The starting design was a 119-residue nanobody (VHH) modelled against a WG repeat-containing protein from Flavobacteriia, where it sat on a surface made mostly of loops. Binding was never measured, and all structures and outcomes described here were computed predictions.

Target sequence: MKKYLLLLLLSVSLNGMAQEKNHYKKVFNYGEYKTDWALVQNITGTYGFINKEGKEVVPAIYLKIYPFETHKNKKYALIKNVAGAYGFIDENGQEAVKAIYWKKEEATQQLTMLTKK

Starting nanobody sequence: EVQLVESGGGLVQAGGSLRLSCAASGFTDPAQYMYWYRQAPGKQRVVVAIISSDGQTIYSNSVKGRFTISRDNAKNTVYLQMNSLKPEDTAVYYCARIGRSGNLSVLHWGQGTQVTVSS

Structure prediction before any mutation:
Amino acid sequence: MKKYLLLLLLSVSLNGMAQEKNHYKKVFNYGEYKTDWALVQNITGTYGFINKEGKEVVPAIYLKIYPFETHKNKKYALIKNVAGAYGFIDENGQEAVKAIYWKKEEATQQLTMLTKK
Amino acid sequence: EVQLVESGGGLVQAGGSLRLSCAASGFTDPAQYMYWYRQAPGKQRVVVAIISSDGQTIYSNSVKGRFTISRDNAKNTVYLQMNSLKPEDTAVYYCARIGRSGNLSVLHWGQGTQVTVSS
């Protein structure tokens, strides 16, 4: 088990839950990107999503996550990983296009190819 | 406890080659990506190569054609073959991967291995 930074525990009153699990620097409002998901920012500054149960549906490992866009009746969100490479996640939080493209346009082209009839 | 240990650095003359290794231990999940970064003196840590779990790779422009990233999933090890080394490649080289602890994802770094390329 990775040790959490205990500074958070010293700065607040007890929340009654497992204090070791409050590692997010910020939790944004639910529904801004997708119904029932909230954008979260890890203490290292990377982004992901949690659901209303507090589970990570998208790991908080991305430098940037863009709004979901419709492609052939399915929605995908452009993501930028810690190395600056682009890909896409689907509505289940899975990488439909691996983050190995230096330019947004390259990743988008791959998504278009995957969504062809 | 999770650990990433880089090895294989050293002093080499320009034009030479080195092979770096990064042994991963203590992780309970397969790595989606393995990264190699480097940090030259006084500079920011920057990515040089990425490899996905299915073996797709990408390289920074400064190393493309000279460096090759590979992985051995059975040994939980990632490699960086560095050929045609230049003095500009002098840096501490770090491997990195994401590890999961329950619902949390944390980026893990190794301690780094020094590569020095003399002219």

Residues are numbered sequentially along each chain, without an antibody numbering scheme, and belong to the binder unless labelled as target. In CDR1, Y33 hydrogen-bonded to target E95 and the backbone of target A99, while Y35 lay against target V82 and A83. Framework V47 and CDR2 I50 also met target A83. Further along CDR2, Q56 touched target I100, I58 covered target I100, Y101 and W102, and the Y59 backbone hydrogen-bonded to target W102. In CDR3, I98 rested on target I61 and R100 formed a salt bridge with target E56. S105 hydrogen-bonded to target N42 and E56 and touched target P59.

Each mutant was compared with the parent sequence, meaning the best design up to that point.

Predicted affinity after H108E stood below that of the parent sequence. H108, in CDR3, had no stable contact with the target, and the mutant could not be placed reliably, so the contacts did not explain the decline.

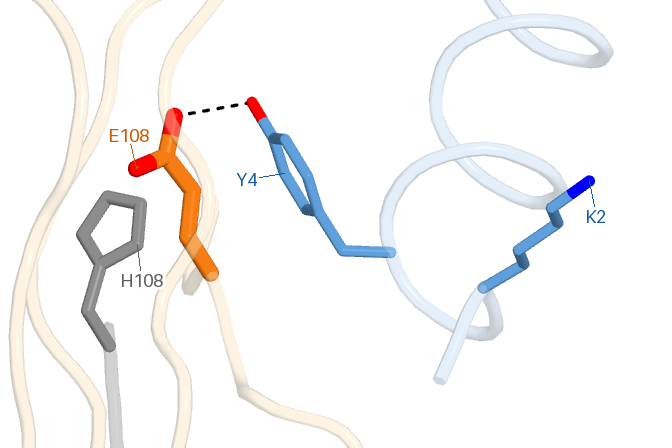
H108E with target K2 and Y4, showing the old side chain in gray, the new one in orange and target residues in blue. Each close-up shows one of several predicted models, with close polar atoms joined by dashes; only those that persist from model to model count as bonds in the text.

For I58V, the computed call was much worse. The CDR2 isoleucine had lain across target I100, Y101 and W102, and with valine no dependable binding pose emerged. Removing a methyl group may have loosened the fit in this background, although there was no reliable structure to support that reading.

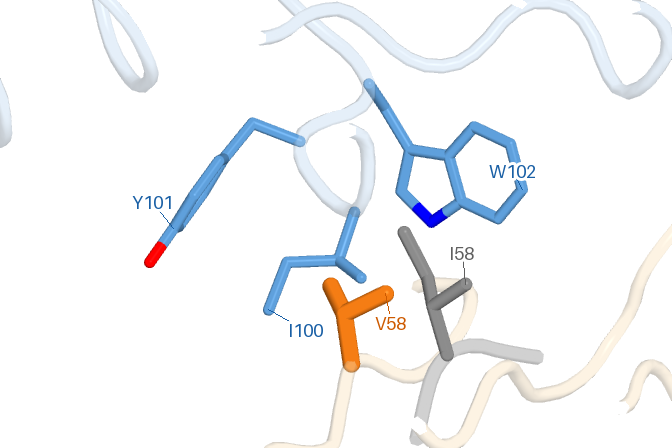
I58V with target I100, Y101 and W102.

The I98E mutant was predicted to improve binding greatly, and it became the parent sequence. Glutamate kept this CDR3 position against target I61, but the nanobody shifted, bringing Q32 onto target I61 and both S52 and D54 onto target K98. The new carboxylate showed no salt bridge to the target, so the benefit may have come from the altered seating.

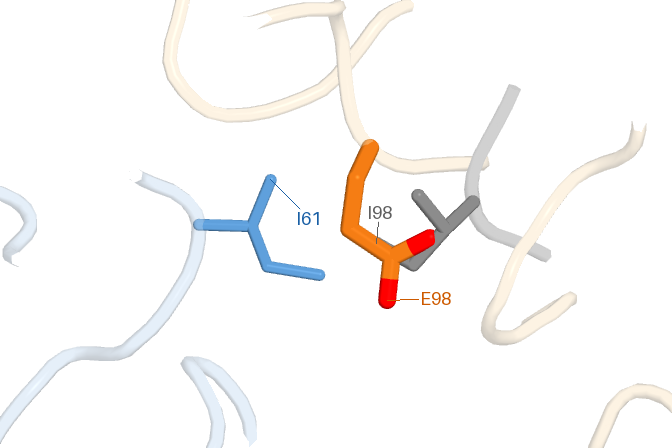
I98E with target I61.

Modelled affinity after L107H fell far below that of the parent sequence. The CDR3 leucine had rested on target V82, which histidine only grazed. The pose moved, bringing L104 to target H23 and Y24 and S105 to target P59, but separating Q32, I50 and S52 from target I61, W102 and K98, respectively. A polar ring probably suited the target valine less well than an aliphatic side chain.

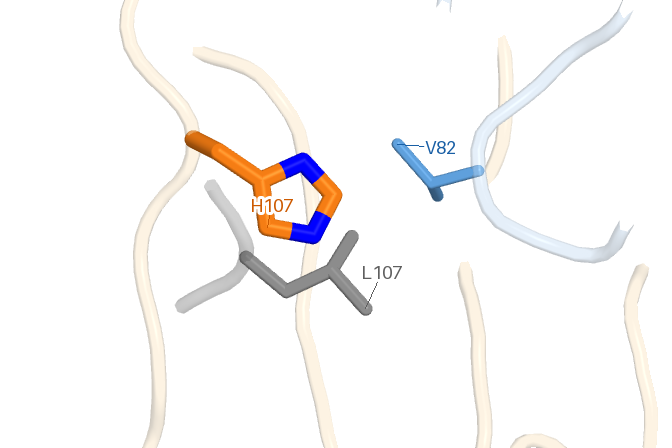
L107H with target V82.

For L104R, the prediction was much worse. Leucine at this CDR3 position had only brushed target I43 and T44, whereas arginine lay against target H23 and Y24 and hydrogen-bonded to the backbone of the former. The accompanying shift took Q32 off target I61, Q56 off target K98 and V106 off target T46. These losses apparently outweighed the local gain.

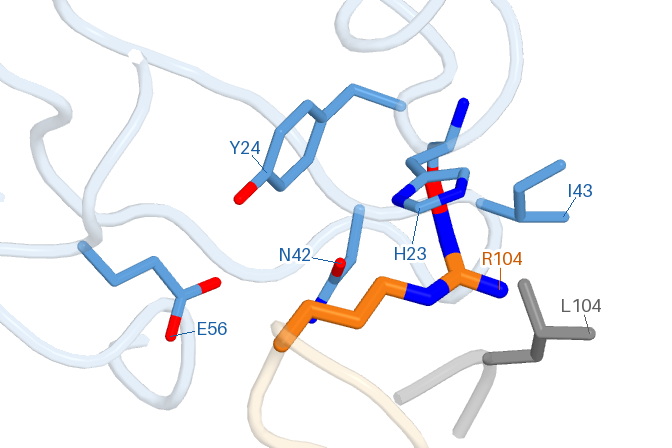
L104R with target H23, Y24, N42, I43 and E56, with the old binder laid onto the new pose.

Together, T57V, I58F and S101Y were predicted to reduce binding sharply. In the parent sequence, T57 had skimmed target I100, I58 had covered target I100 through W102, and S101 had hydrogen-bonded to target E56. The mutant had no well-defined placement, and the effect could not be assigned to any one edit.

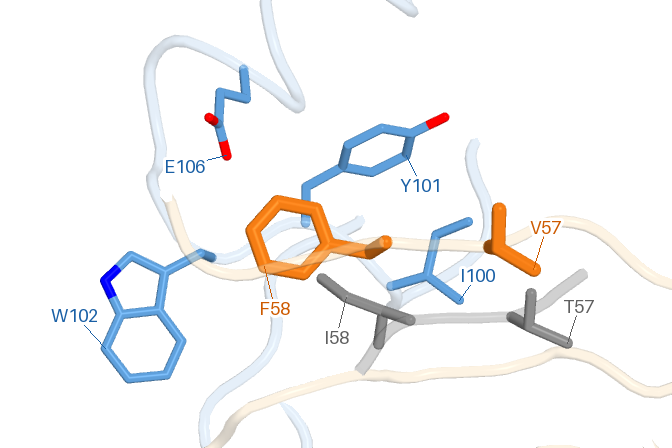
I58F and T57V with target I100, Y101, W102 and E106.

Expected affinity after I58N stood about level with that of the parent sequence, which was retained. Asparagine stayed against target I100 and W102, left target Y101, and hydrogen-bonded to the backbone of target I100. Y35 gained a hydrogen bond to target N81, while I50, D54 and Q56 lost their respective contacts with target A83, K98 and I100. The new polar interactions plausibly offset the lost packing.

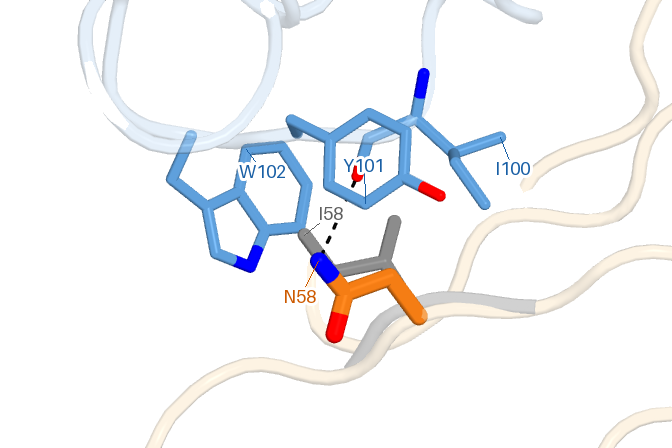
I58N with target I100, Y101 and W102.

For R100Q, the computed call was worse. In this parent sequence R100 no longer made its original salt bridge and only grazed target N42, and glutamine found no lasting partner. So small a change in contacts did not account for the result.

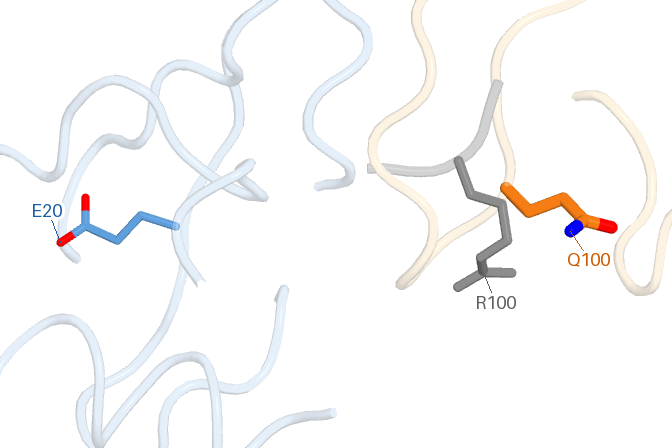
R100Q with target E20.

The combination of Y35Q, G99Y and G102V was predicted to weaken binding greatly. Y35 had covered target V82 and A83, G99 had lightly touched target I61, and the G102 backbone had hydrogen-bonded to target H23. No trustworthy pose was obtained for the mutant. Either losing the aromatic ring or replacing flexible CDR3 glycines with larger residues could have contributed.

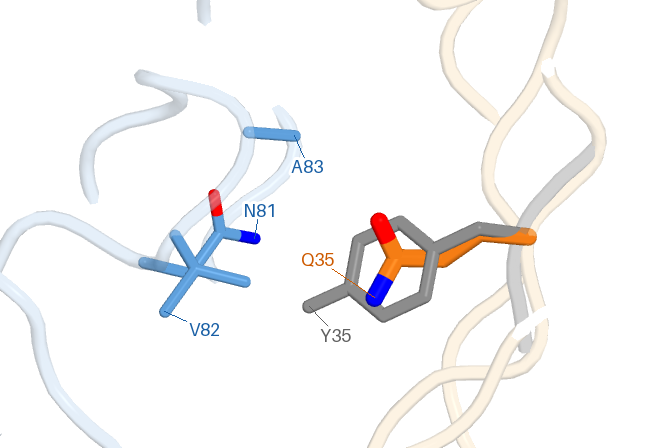
Y35Q with target N81, V82 and A83, with the mutant laid onto the earlier design's pose.

Computed affinity after V106Y lay far below that of the parent sequence. The CDR3 valine had spanned target T44, T46 and V82, but tyrosine met only target T44. The nanobody moved and Q56 left target K98, suggesting that the large ring could not settle where the compact valine had fitted.

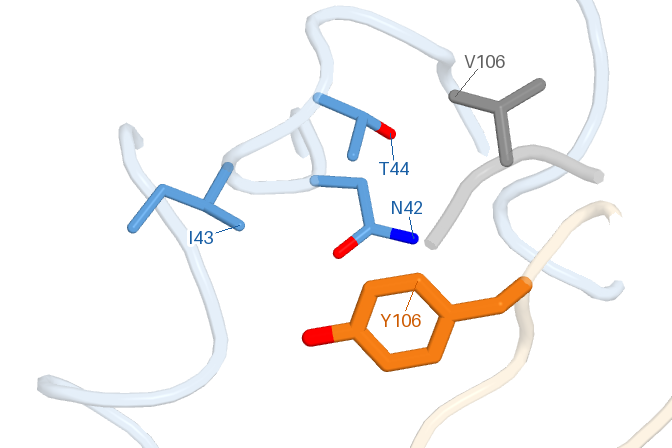
V106Y with target N42, I43 and T44, with the old binder laid onto the new pose.

For Y35N, the modelled outcome was much worse. Where tyrosine had lain against target V82 and A83, asparagine scarcely reached the latter. The pose changed, and V106 also lost target V82. A short polar amide was probably a poor substitute for a broad ring over these small nonpolar side chains.

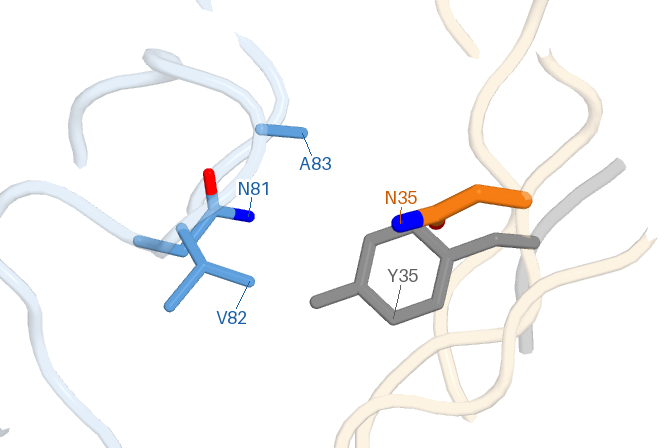
Y35N with target N81, V82 and A83.

The Q56F mutant was predicted to reduce binding substantially. Phenylalanine contacted target K98 and I100, just as the CDR2 glutamine had. Nearby, S52 and D54 stopped packing against target K98, although D54 gained a salt bridge to it. The ring may have disturbed the fit around that lysine, but the contacts did not explain the size of the drop.

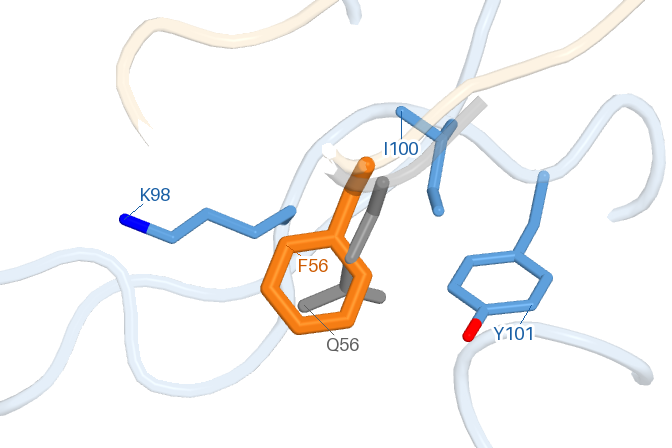
Q56F with target K98, I100 and Y101.

Predicted affinity after S105W stood above that of the parent sequence, and the edit was carried forward. The CDR3 serine had by then only a marginal contact with target T44. Tryptophan spread over target P59, A60 and I61, hydrogen-bonded to target E56, and made a backbone hydrogen bond to target N42. N103 gained packing against target H23, while V106 lost target T46 and V82. An indole offers both a wide nonpolar face and a hydrogen-bond donor, which probably suited this mixed surface.

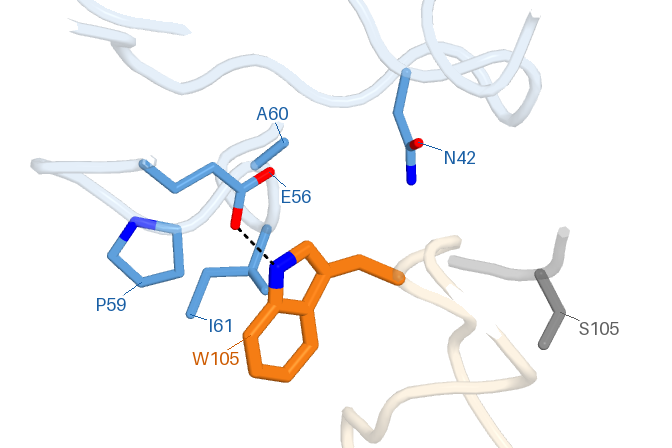
S105W with target N42, E56, P59, A60 and I61, with the old binder laid onto the new pose.

For Q32L, I58A and Y59M together, the computed call was better, and this mutant became the parent sequence. In CDR1, position 32 moved from target I61 to target P59, a reasonable nonpolar partner for leucine. A58 kept target I100 and W102 but gave up target Y101. M59 preserved the hydrogen bond to target W102, which came from the binder's backbone and did not require tyrosine. No edit was tested alone, so the gain belonged to the set.

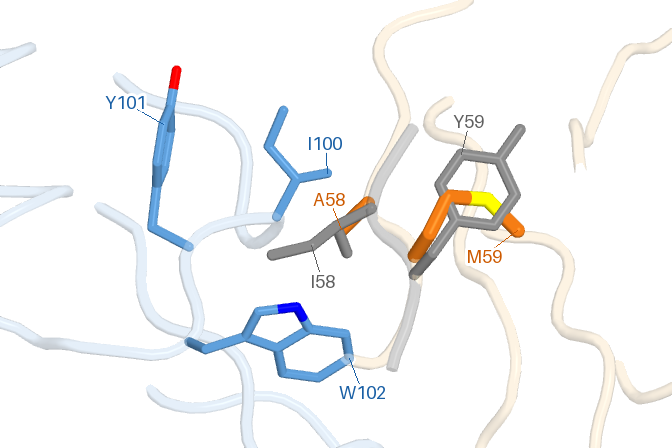
I58A and Y59M with target I100, Y101 and W102.

Combining Y33V, R100H and L104I was predicted to reduce binding. V33 lost the tyrosine's hydrogen bonds and packing at target E95 and A99, and only brushed target N81 and A99. H100 lacked the salt bridge to target E56 that arginine had regained in this parent sequence. I104 met only target I43, where leucine had also reached target N42 and T44. Elsewhere, Y35 gained a hydrogen bond to target N81 and Q56 left target K98. Each edit removed contacts, and their shares could not be separated.

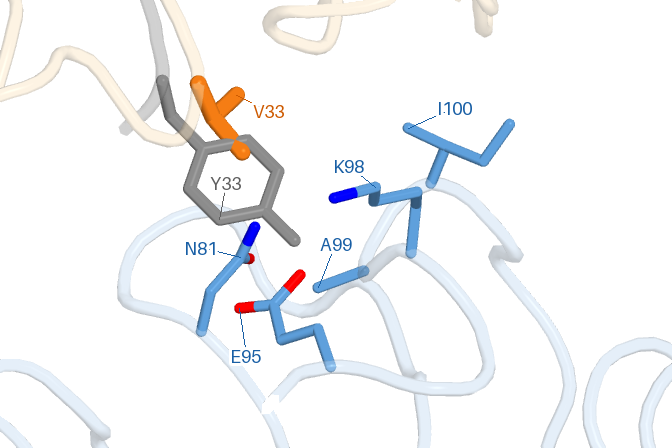
Y33V with target N81, E95, K98, A99 and I100.

Modelled affinity after R100N was roughly level with that of the parent sequence, and the edit was not kept. Asparagine made no persistent target contact, so the salt bridge to target E56 disappeared, as did the packing of N103 against target H23. The salt bridge seemed to add little in this background, as is common for charge pairs exposed to water.

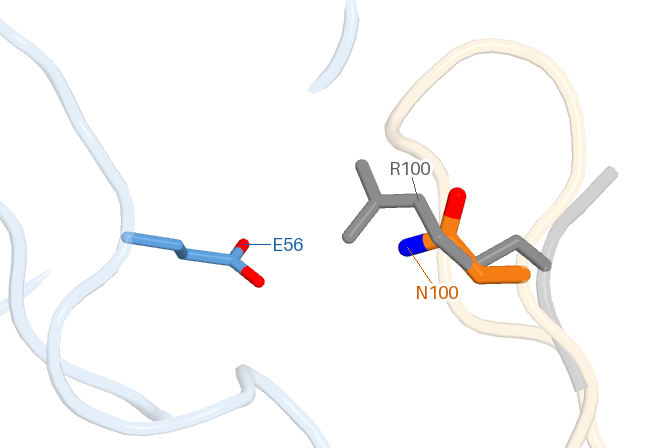
R100N with target E56.

For A58Y, the prediction was worse. Tyrosine touched target I100 and W102, as alanine had, but target W102 lost both its packing with I50 and its hydrogen bond to the M59 backbone. The added bulk may have held the neighbouring part of CDR2 away from the target.

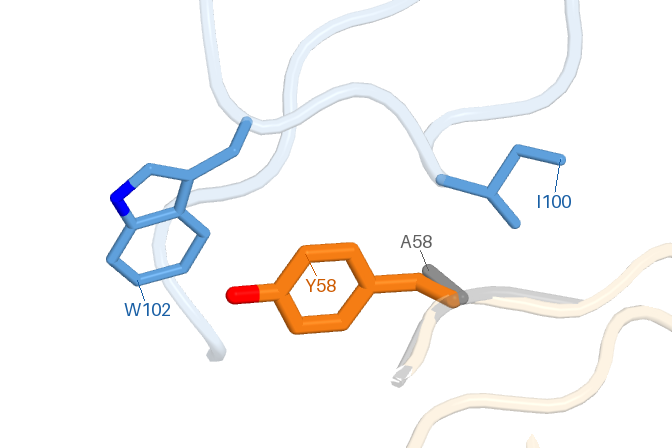
A58Y with target I100 and W102.

The best design overall carried Q32L, I58A, Y59M, I98E and S105W. It was predicted to bind far better than the starting design, and its interface was modelled with confidence.

Final nanobody sequence: EVQLVESGGGLVQAGGSLRLSCAASGFTDPALYMYWYRQAPGKQRVVVAIISSDGQTAMSNSVKGRFTISRDNAKNTVYLQMNSLKPEDTAVYYCAREGRSGNLWVLHWGQGTQVTVSS

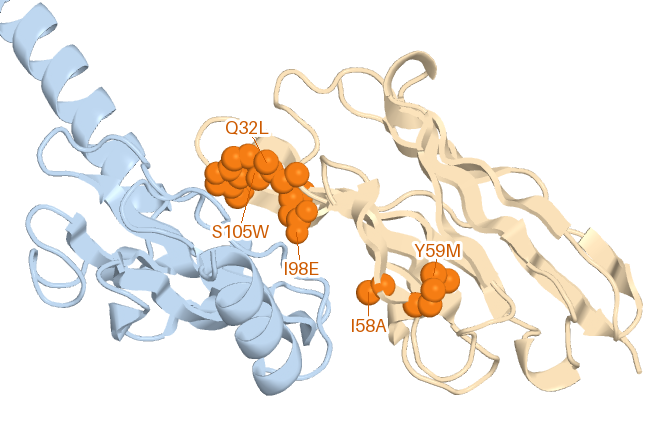
The whole final complex, with the target in pale blue, the binder in pale orange and side chains that differ from the start as orange spheres.

Against this target, the predictions favored aromatic side chains at Y35, over target V82 and A83, and at W105, over target P59 through I61. Y33 supplied hydrogen bonds to target E95 and A99, although it was replaced only alongside other edits. Glutamate was strongly preferred to isoleucine at position 98, apparently for its effect on the pose. Aliphatic residues were favored in CDR3 at L104, against target N42 through T44, at L107, against target V82, and at V106.

In CDR2, the favored arrangement placed S52, D54 and Q56 around target K98 and the backbone of position 59 against target W102. Position 58 accepted isoleucine, asparagine or, together with L32 and M59, alanine. Size alone was no guide there, since valine fared very poorly in the starting background. The R100 salt bridge appeared dispensable in the final background, though glutamine at that position had been unfavorable earlier. The predictions argued against aromatic rings at positions 56, 58 and 106, a short amide at 35, arginine at 104, histidine at 107 and glutamate at 108.